The target is a PadR family transcriptional regulator from Chloroflexota.

Target sequence: MSLAHAILGLLNYQPMSGYDLKHLAFDRTIAHFWPADQAQIYRTLDKMAGEGWIAGELEVQSDRPNRRVFTITEAGRAELDRWLHTPQAIPAHREAFLVQMFFAAQLPDAVILEHIDQQIAARQARLDQFGQIIAPSPDEGPLRREQVFWRLTLEFGLAHERMCIEWLELSKQTIRSAAQPPDTKDAPHEG

Starting minibinder: GKITKEELFKLRRKAMLKLTRKLEDLEEAGASKKEIKAAYNEIWNMLFEYHRKFKELEEEEKAEQ

A model of the two together, with the target as the first chain:
Amino acid sequence: MSLAHAILGLLNYQPMSGYDLKHLAFDRTIAHFWPADQAQIYRTLDKMAGEGWIAGELEVQSDRPNRRVFTITEAGRAELDRWLHTPQAIPAHREAFLVQMFFAAQLPDAVILEHIDQQIAARQARLDQFGQIIAPSPDEGPLRREQVFWRLTLEFGLAHERMCIEWLELSKQTIRSAAQPPDTKDAPHEG
Amino acid sequence: GKITKEELFKLRRKAMLKLTRKLEDLEEAGASKKEIKAAYNEIWNMLFEYHRKFKELEEEEKAEQ
């Protein structure tokens, strides 16, 4: 379960509450490749505690609600190490929009072009979100080893969204070109 | 004197909570993206530094056994 292993990786740095995990990582640095809401995080923490990978303790805070703080155990570190050494398969790829594109001959061009524009807008919004992900840049000084790997995951997200936008723009060009007659020099003018 | 792993853990948890509070206060005040980035980076730089120190203490314990 990759959510559990993301949590183990984070807890290997420092004990954290579910609130800390969400606000410092799953809402920020990890959001673009493994989004998780509060309920998913807490359910996963409960399962991990049941496996003996983490231990929870109540932490009293002077001016904030008390929180359960989780610490990785020796068993949890062993599981993280095992998993990090395990080769990962390429996930199955399923995109509803590609199904729409595959059958788009059944649509007026204006409809599929509008769908494409909506996809471009959504992808651009995700690129703007990547601009909000806080990661050190090589332009700001030498990167720590942890930051190198953290930045590589960000660079994957940026490259993925840019590739999608480029393909969508090219698709608009292809669709518009296919709508023109093969020989346009004989096209009559109305006027 | 030399700090134990438990003492380092407690010290750094307290520091993490303080820096997280700073980040939250900046966000609630509507601080600039630059200020929020700096505060967030401060948290993670501290966590990376503590992890390095923690690993050093583990290596020292192994050498003593």
């Amino acid at each position: 379960m990759s959510l559990a292993h993301a949590i183990l990786g984070l807890l290997n740095y420092q004990p954290m509450s579910g609130y800390d995990l969400k606000h410092l990582a799953f809402d920020r640095t990890i959001a673009h490749f493994w989004p998780a809401d509060q309920a998913q995080i807490y359910r996963t923490l409960d399962k991990m505690a049941g496996e003996g990978w983490i231990a929870g303790e109540l932490e009293v805070q002077s001016d904030r609600p008390n929180r359960r703080v989780f610490t990785i155990t020796e068993a949890g570190r062993a599981e993280l190490d095992r998993w990090l050494h395990t080769p990962q398969a390429i996930p199955a790829h399923r995109e509803a929009f590609l199904v729409q594109m595959f059958f788009a001959a059944q649509l007026p061009d204006a409809v599929i072009l509008e769908h494409i524009d909506q996809q471009i807008a959504a992808r651009q919004a995700r690129l703007d979100q990547f601009g909000q992900i806080i990661a050190p840049s090589p332009d700001e000084g030498p990167l720590r080893r942890e930051q190198v790997f953290w930045r590589l995951t960000l660079e994957f997200g940026l490259a993925h969204e840019r590739m999608c936008i480029e393909w969508l723009e090219l698709s608009k060009q292809t669709i518009r070109s296919a709508a023109q007659p093969p020989d346009t020099k004989d096209a009559p003018h109305e006027g | 004197g030399k700090i134990t792993k438990e003492e380092l853990f407690k010290l750094r948890r307290k520091a993490m909570l303080k820096l997280t509070r700073k980040l939250e206060d900046l966000e609630e005040a509507g601080a600039s993206k630059k200020e929020i980035k700096a505060a967030y980076n401060e948290i993670w730089n501290m966590l990376f530094e503590y992890h390095r120190k923690f690993k050093e203490l583990e290596e020292e314990e192994k050498a003593e056994q």

All structures here are modeled, so every effect on binding is a prediction, not a measurement.

## Candidate 1

Q: How does p.Trp44Met + p.Phe48Asp, in the binder's second helix, compare with the starting design, our first reference?

A: It is strongly disfavored by the calculation, and no reliable complex emerges. In the reference, binder Trp44 packs against target Leu10 and Trp150 and hydrogen-bonds to the Leu24 backbone. Binder Phe48 lies against target Tyr13, Arg144, Glu146 and Trp150. Losing both rings probably strips a hydrophobic anchor, though neither swap can be blamed individually.

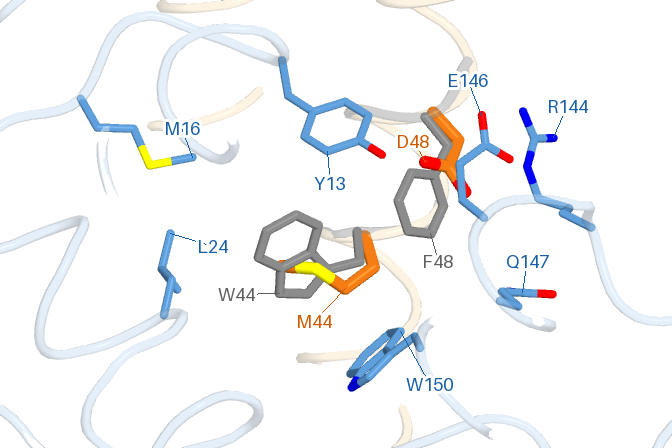
The p.Trp44Met + p.Phe48Asp variant is laid onto the reference pose near target Tyr13, Leu24 and Trp150, with old side chains gray, new ones orange and target residues blue. Only one of the repeated predictions is pictured each time, with dashes for its possible hydrogen bonds; a bond that most other predictions lack is treated as absent in the text.

## Candidate 2

Q: What follows from p.Ile36His + p.Phe48Lys, also in the second helix?

A: The calculation strongly disfavors the pair, finding no dependable placement for the binder. Its Ile36 only grazes target Ile134, so the likelier cause is trading the well-packed Phe48 ring for a flexible, charged chain.

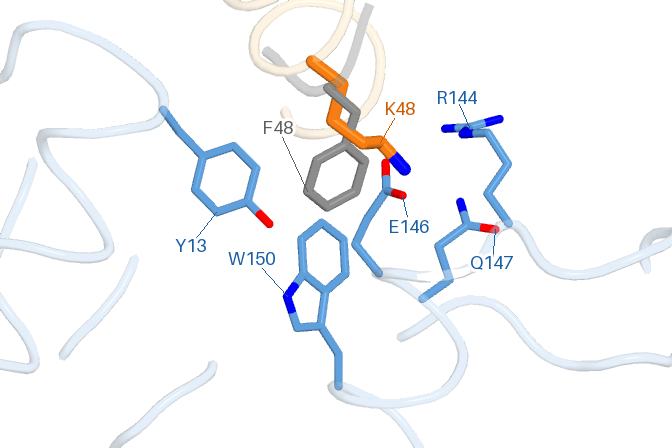
The p.Phe48Lys swap is shown with target Tyr13, Arg144, Glu146 and Trp150.

## Candidate 3

Q: In the first helix, what does p.Leu17Ile + p.Arg21Gln do?

A: The calculation is indifferent, and the reference stays. Either residue at binder position 17 just brushes target Glu59 and Gln61. Gln21 gives up arginine's salt bridge to target Asp63 but also escapes the like charge of target Arg64, so those effects may cancel. Binder Glu24 also loses its bridge to Arg64.

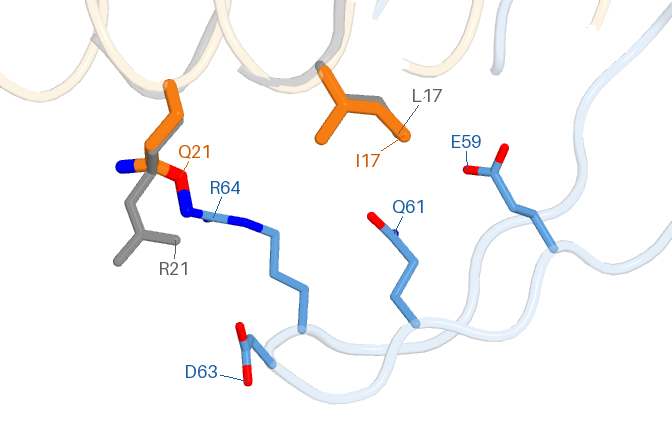
The p.Leu17Ile + p.Arg21Gln swaps appear beside target Glu59, Gln61, Asp63 and Arg64.

## Candidate 4

Q: How does p.Phe9Trp + p.Phe48Ile, with a swap in each helix, fare?

A: It is disfavored by the calculation. Binder Trp9 rests on target Pro15 as phenylalanine does. Binder Ile48 retains target Arg144, Glu146 and Trp150 but misses Tyr13, suggesting that a shorter, branched chain covers this patch less well than a ring. The bridge from binder Arg21 to target Asp63 also disappears, and the cause is not isolated.

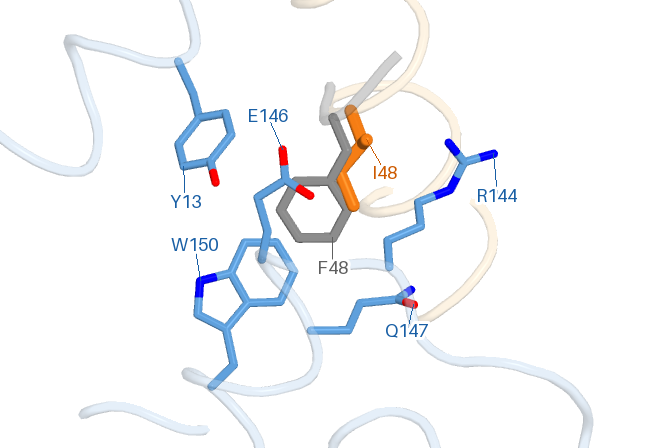
Target Tyr13, Arg144, Glu146 and Trp150 surround p.Phe48Ile.

## Candidate 5

Q: What about p.Phe9Leu alone, early in the first helix?

A: It comes out level with the reference, which stays. Binder Leu9 only skims target Gln14 and Pro15, where the ring packs against Pro15. New packing elsewhere, including binder Trp44 against target Met16, may compensate. A ring at position 9 appears optional.

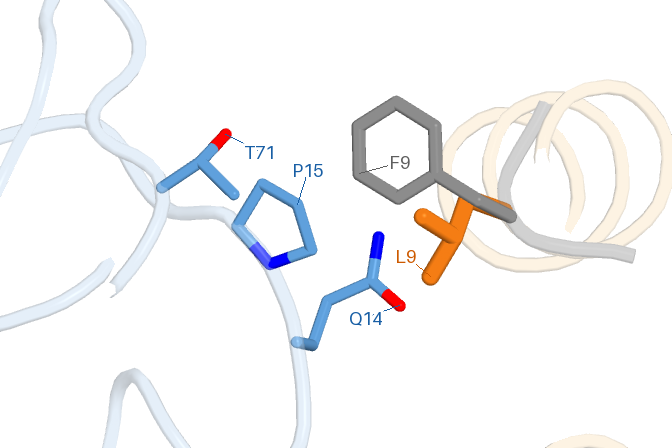
The p.Phe9Leu swap is drawn with target Gln14, Pro15 and Thr71.

## Candidate 6

Q: Does p.Phe9Leu + p.Glu49Asp shift the balance?

A: The calculation has no preference, so neither swap is kept. Binder Leu9 now lacks any lasting target contact. In the second helix, Asp49 preserves glutamate's salt bridge to target Arg144, so either acid seems able to reach this long, flexible partner.

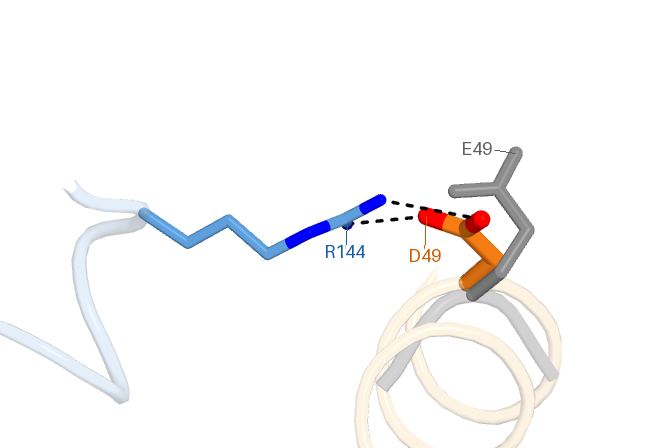
Target Arg144 is shown beside p.Glu49Asp.

## Candidate 7

Q: Where does p.Leu17Lys + p.Arg52Tyr, spanning both helices, land?

A: This pair is favored by the calculation and becomes the reference. The contacts do not explain why: binder Leu17 only grazes target Glu59 and Gln61, while Lys17, Arg52 and Tyr52 hold no persistent target contact. Elsewhere, binder Glu27 gains a hydrogen bond to target His23, but binder Arg13 loses its bridge to target Asp20, and binder Glu24 its hydrogen bond to target Tyr19.

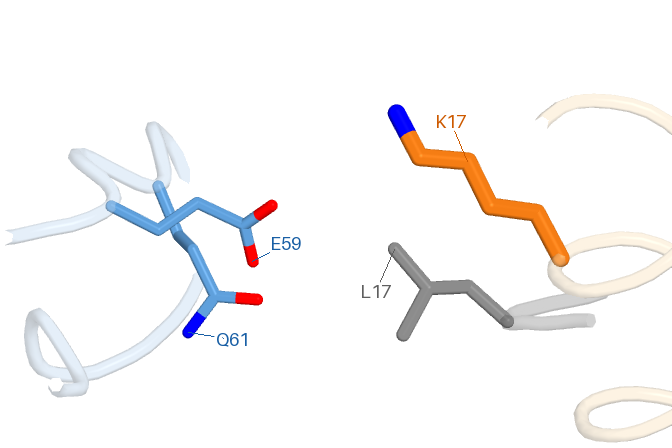
The p.Leu17Lys swap appears with target Glu59 and Gln61.

## Candidate 8

Q: What happens with p.Tyr40Gln in the second helix?

A: This single swap is heavily disfavored, leaving no trustworthy model of the complex. Binder Tyr40 hydrogen-bonds to the backbone of target Leu24 and packs against Leu24, Arg28, Thr29 and Ile134. Glutamine can form hydrogen bonds too, but probably cannot replace the ring's reach and broad surface.

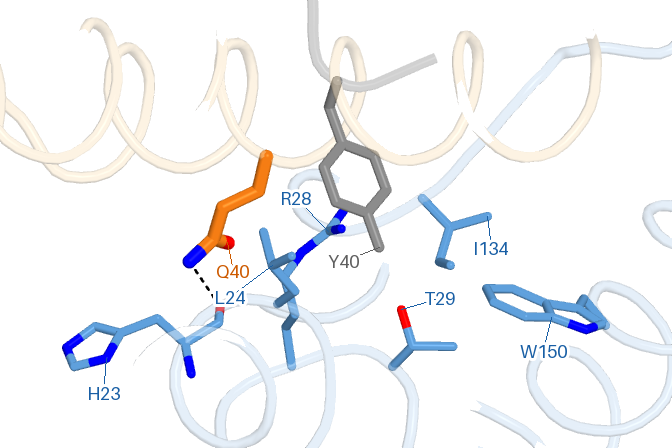
The p.Tyr40Gln swap is shown among target Leu24, Arg28, Thr29 and Ile134.

## Candidate 9

Q: How is p.Leu23Tyr + p.Leu47Ala, one swap per helix, judged?

A: The calculation favors it, and both swaps enter the reference. Binder Leu23 makes only glancing contact with target His23, Leu24 and Arg28, whereas Tyr23 packs against the first two and hydrogen-bonds to Arg28. Binder Ala47 still meets target Gln14, as leucine does, and binder Lys17 now lies against target Glu59. Tyrosine's ring and hydroxyl offer a plausible explanation, though the swaps are never separated.

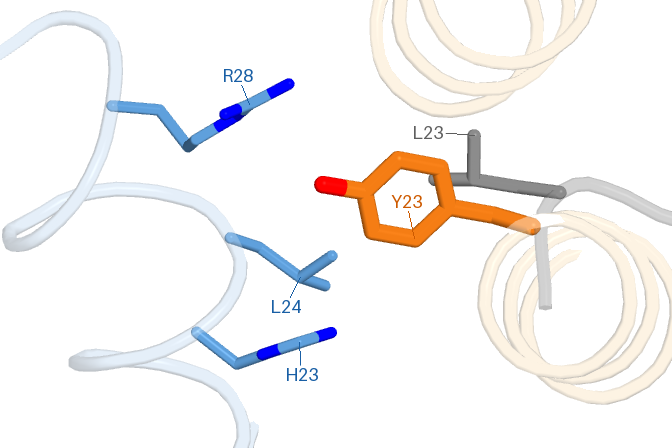
Target His23, Leu24 and Arg28 are drawn around p.Leu23Tyr.

## Candidate 10

Q: What is the effect of p.Phe48Glu by itself?

A: It is sharply disfavored by the calculation, with no credible bound arrangement. Target Arg144 might look like a partner for an acid, but target Glu146 is also close, and Tyr13 and Trp150 offer aromatic surfaces. This lone swap suggests that the patch needs packing that a carboxylate cannot supply.

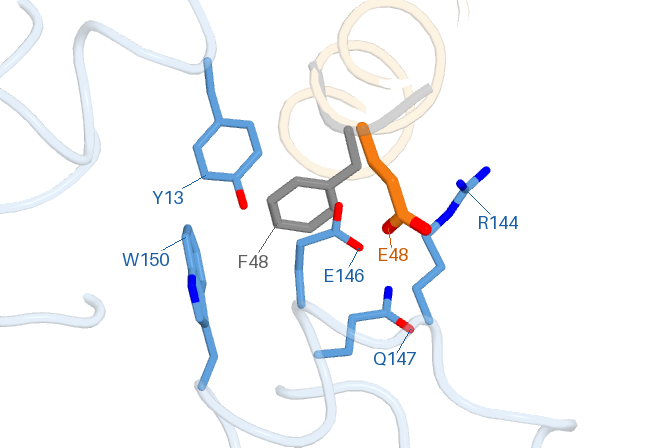
The p.Phe48Glu variant is laid onto the reference pose beside target Tyr13, Arg144, Glu146 and Trp150.

## Candidate 11

Q: Back in the first helix, does p.Glu27Asn matter?

A: It is neither favored nor disfavored, and Glu27 stays. The binder exchanges glutamate's hydrogen bond to target His23 for asparagine's to target Arg28. Its Tyr23 loses packing against His23, while its Arg12 gains target Pro15. Position 27 seems to accept different polar partners.

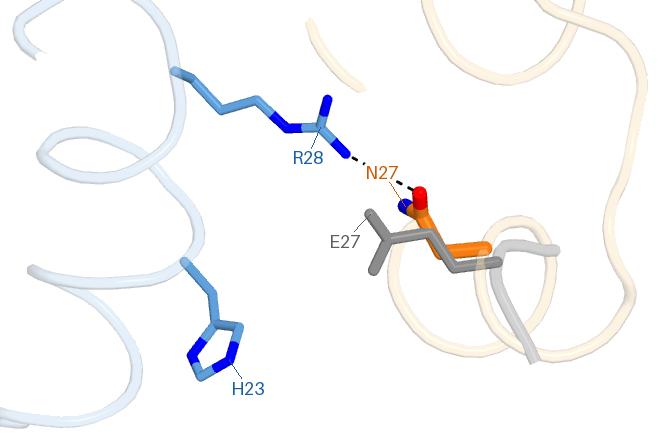
The p.Glu27Asn swap is shown with target His23 and Arg28.

## Candidate 12

Q: How does the binder take p.Lys17Tyr + p.Phe48Asn?

A: The calculation strongly disfavors this candidate and cannot place it with confidence. The swaps remove binder Lys17, which rests against target Glu59, and the Phe48 ring. Asparagine is uncharged but small and polar, so lost hydrophobic packing is a reasonable suspect, although Tyr17 may contribute.

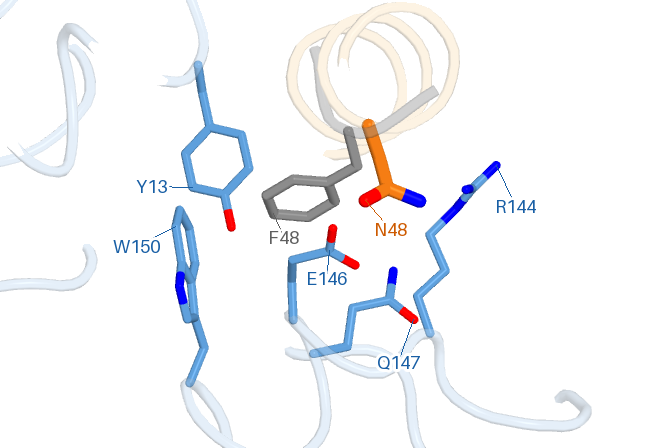
The variant carrying p.Phe48Asn is laid onto the reference pose near target Tyr13, Arg144, Glu146 and Trp150.

## Candidate 13

Q: What comes of p.Ile36Val + p.Trp44Tyr in the second helix?

A: The combination is disfavored by the calculation. Binder position 36 changes little, from no lasting contact to a light touch on target Ile134. Binder Tyr44 keeps target Trp150 and hydrogen-bonds to the Leu24 backbone, but loses tryptophan's packing against Leu10 and Met16. The smaller ring probably underfills this hydrophobic site.

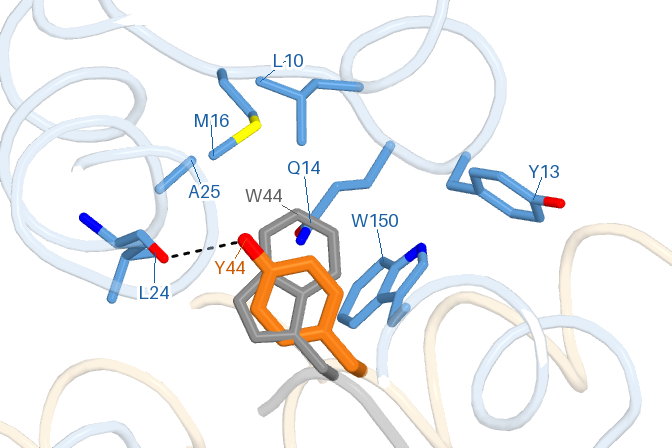
The p.Trp44Tyr swap sits among target Leu10, Met16, Leu24 and Trp150.

## Candidate 14

Q: And p.Tyr40Gln + p.Phe48Arg, along the same helix?

A: The pair is heavily disfavored, and its binding position is uncertain. The binder gives up the rings that meet target Leu24 and Arg28 at one site and Tyr13 and Trp150 at the other. Since p.Tyr40Gln alone has a similar effect, this says little about arginine at position 48.

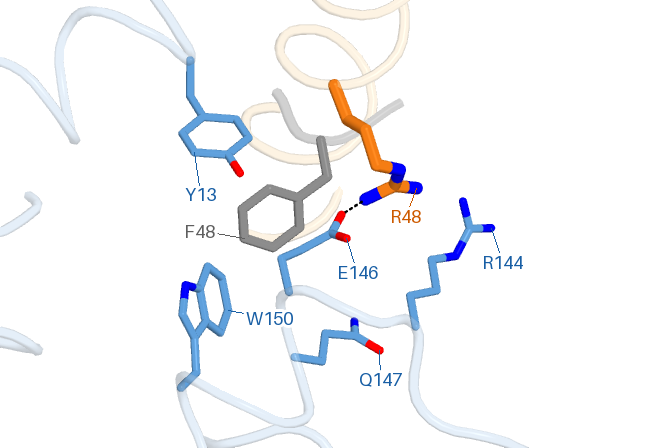
The p.Phe48Arg swap appears with target Tyr13, Arg144, Glu146 and Trp150.

## Candidate 15

Q: What does p.Arg13Ile do in the first helix?

A: The calculation calls it a draw, so Arg13 remains. That binder arginine forms a salt bridge with target Glu59 but sits near the like charge of target Arg67. Isoleucine loses both interactions and packs against target Pro15. New packing and relief from repulsion may offset the missing bridge.

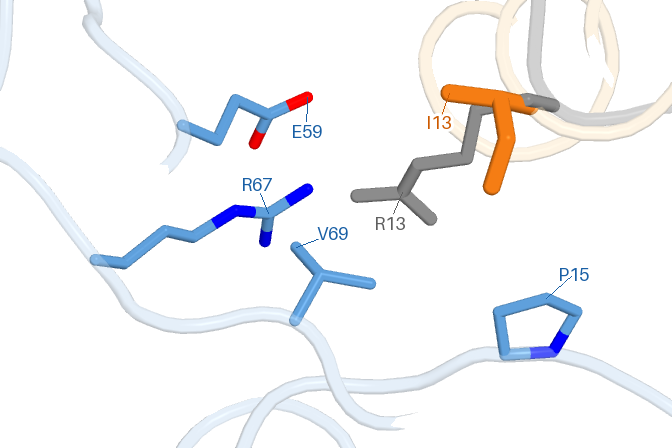
Target Pro15, Glu59, Arg67 and Val69 are shown around p.Arg13Ile.

## Candidate 16

Q: How does p.Phe48Tyr compare with the reference?

A: The two are about equal in the calculation, and Phe48 is retained. Binder Tyr48 still packs against target Tyr13, Arg144 and Glu146, although both it and binder Trp44 lose contact with target Trp150. Set beside the glutamate result, this suggests that the ring matters most and an added hydroxyl is tolerated.

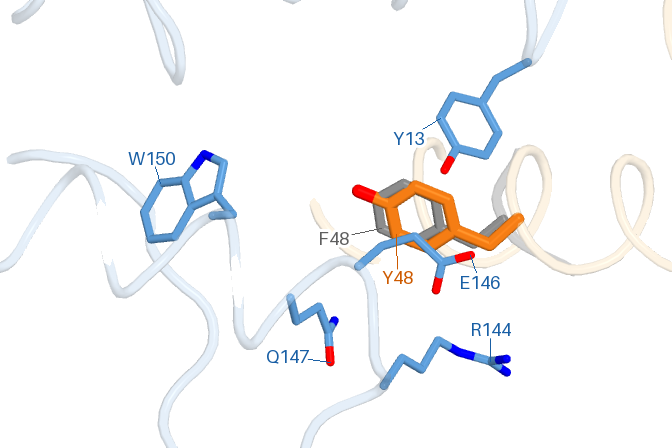
The p.Phe48Tyr swap is drawn with target Tyr13, Arg144, Glu146 and Trp150.

## Candidate 17

Q: What results from p.Lys17Glu + p.Ala47His?

A: It is strongly disfavored by the calculation, which settles on no convincing complex. Binder Glu17 would put a negative charge where lysine meets target Glu59. Binder His47 would put a rigid, polar ring where alanine, and leucine before it, meets target Gln14. Repulsion, poor fit or both could be responsible.

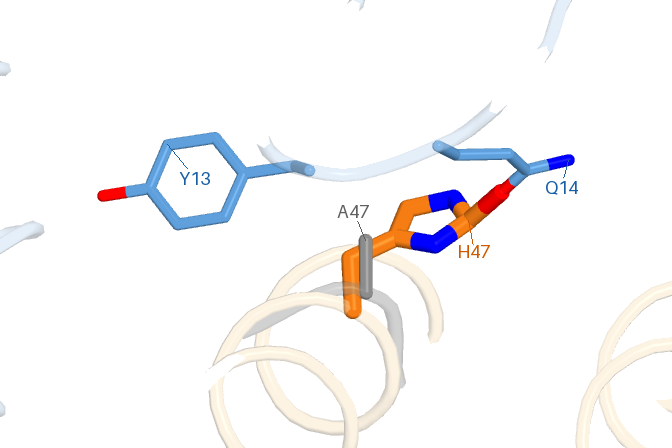
The p.Ala47His swap is shown beside target Tyr13 and Gln14.

## Candidate 18

Q: How does p.Met16Phe, midway along the first helix, turn out?

A: The calculation favors this swap, and it is carried forward. The binder's methionine packs only against target Gln14, while phenylalanine also reaches target Met16, Asp20 and Leu24. Nearby, binder Arg12 and Arg13 gain packing against target Pro15 and Val69, respectively. The broad, rigid ring probably fills space that methionine leaves open.

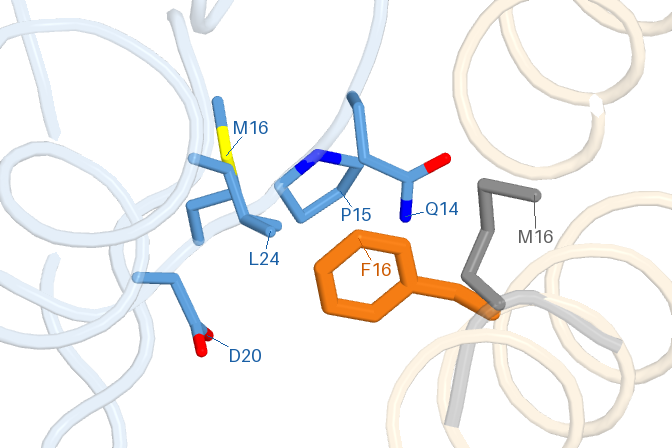
The p.Met16Phe swap is shown among target Gln14, Met16, Asp20 and Leu24.

## The resulting design

The best design overall carries p.Met16Phe + p.Leu17Lys + p.Leu23Tyr + p.Leu47Ala + p.Arg52Tyr. The calculation strongly favors it over the start and models its interface with confidence.

Final sequence: GKITKEELFKLRRKAFKKLTRKYEDLEEAGASKKEIKAAYNEIWNMAFEYHYKFKELEEEEKAEQ

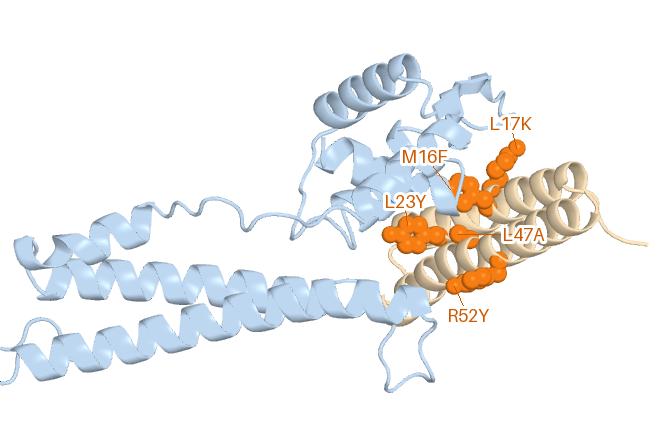
The whole final complex is shown with the target pale blue, the binder pale orange and side chains that differ from the start as orange spheres.

## What this target wants

The predictions favor an aromatic face on the binder's second helix. Tyr40 supplies packing and a backbone hydrogen bond at target Leu24. Trp44 spans target Leu10, Met16 and Trp150. Position 48 suits phenylalanine or tyrosine against target Tyr13, Arg144 and Glu146.

On the first helix, they favor Phe16 reaching toward target Met16 and Leu24. Binder Tyr23, beside target His23 and Arg28, is favored together with Ala47. Binder Lys17 and Tyr52 likewise succeed as a pair, and in the final model they meet target Glu59 and Glu146, respectively.

Binder positions 9, 13, 21, 27 and 49 appear more forgiving, even where they form salt bridges. The predictions argue against replacing the rings at 40 and 48 with nonaromatic polar or charged side chains. Less certainly, because the evidence comes from paired swaps, they discourage shrinking Trp44, placing isoleucine at 48, or combining an acid at 17 with histidine at 47.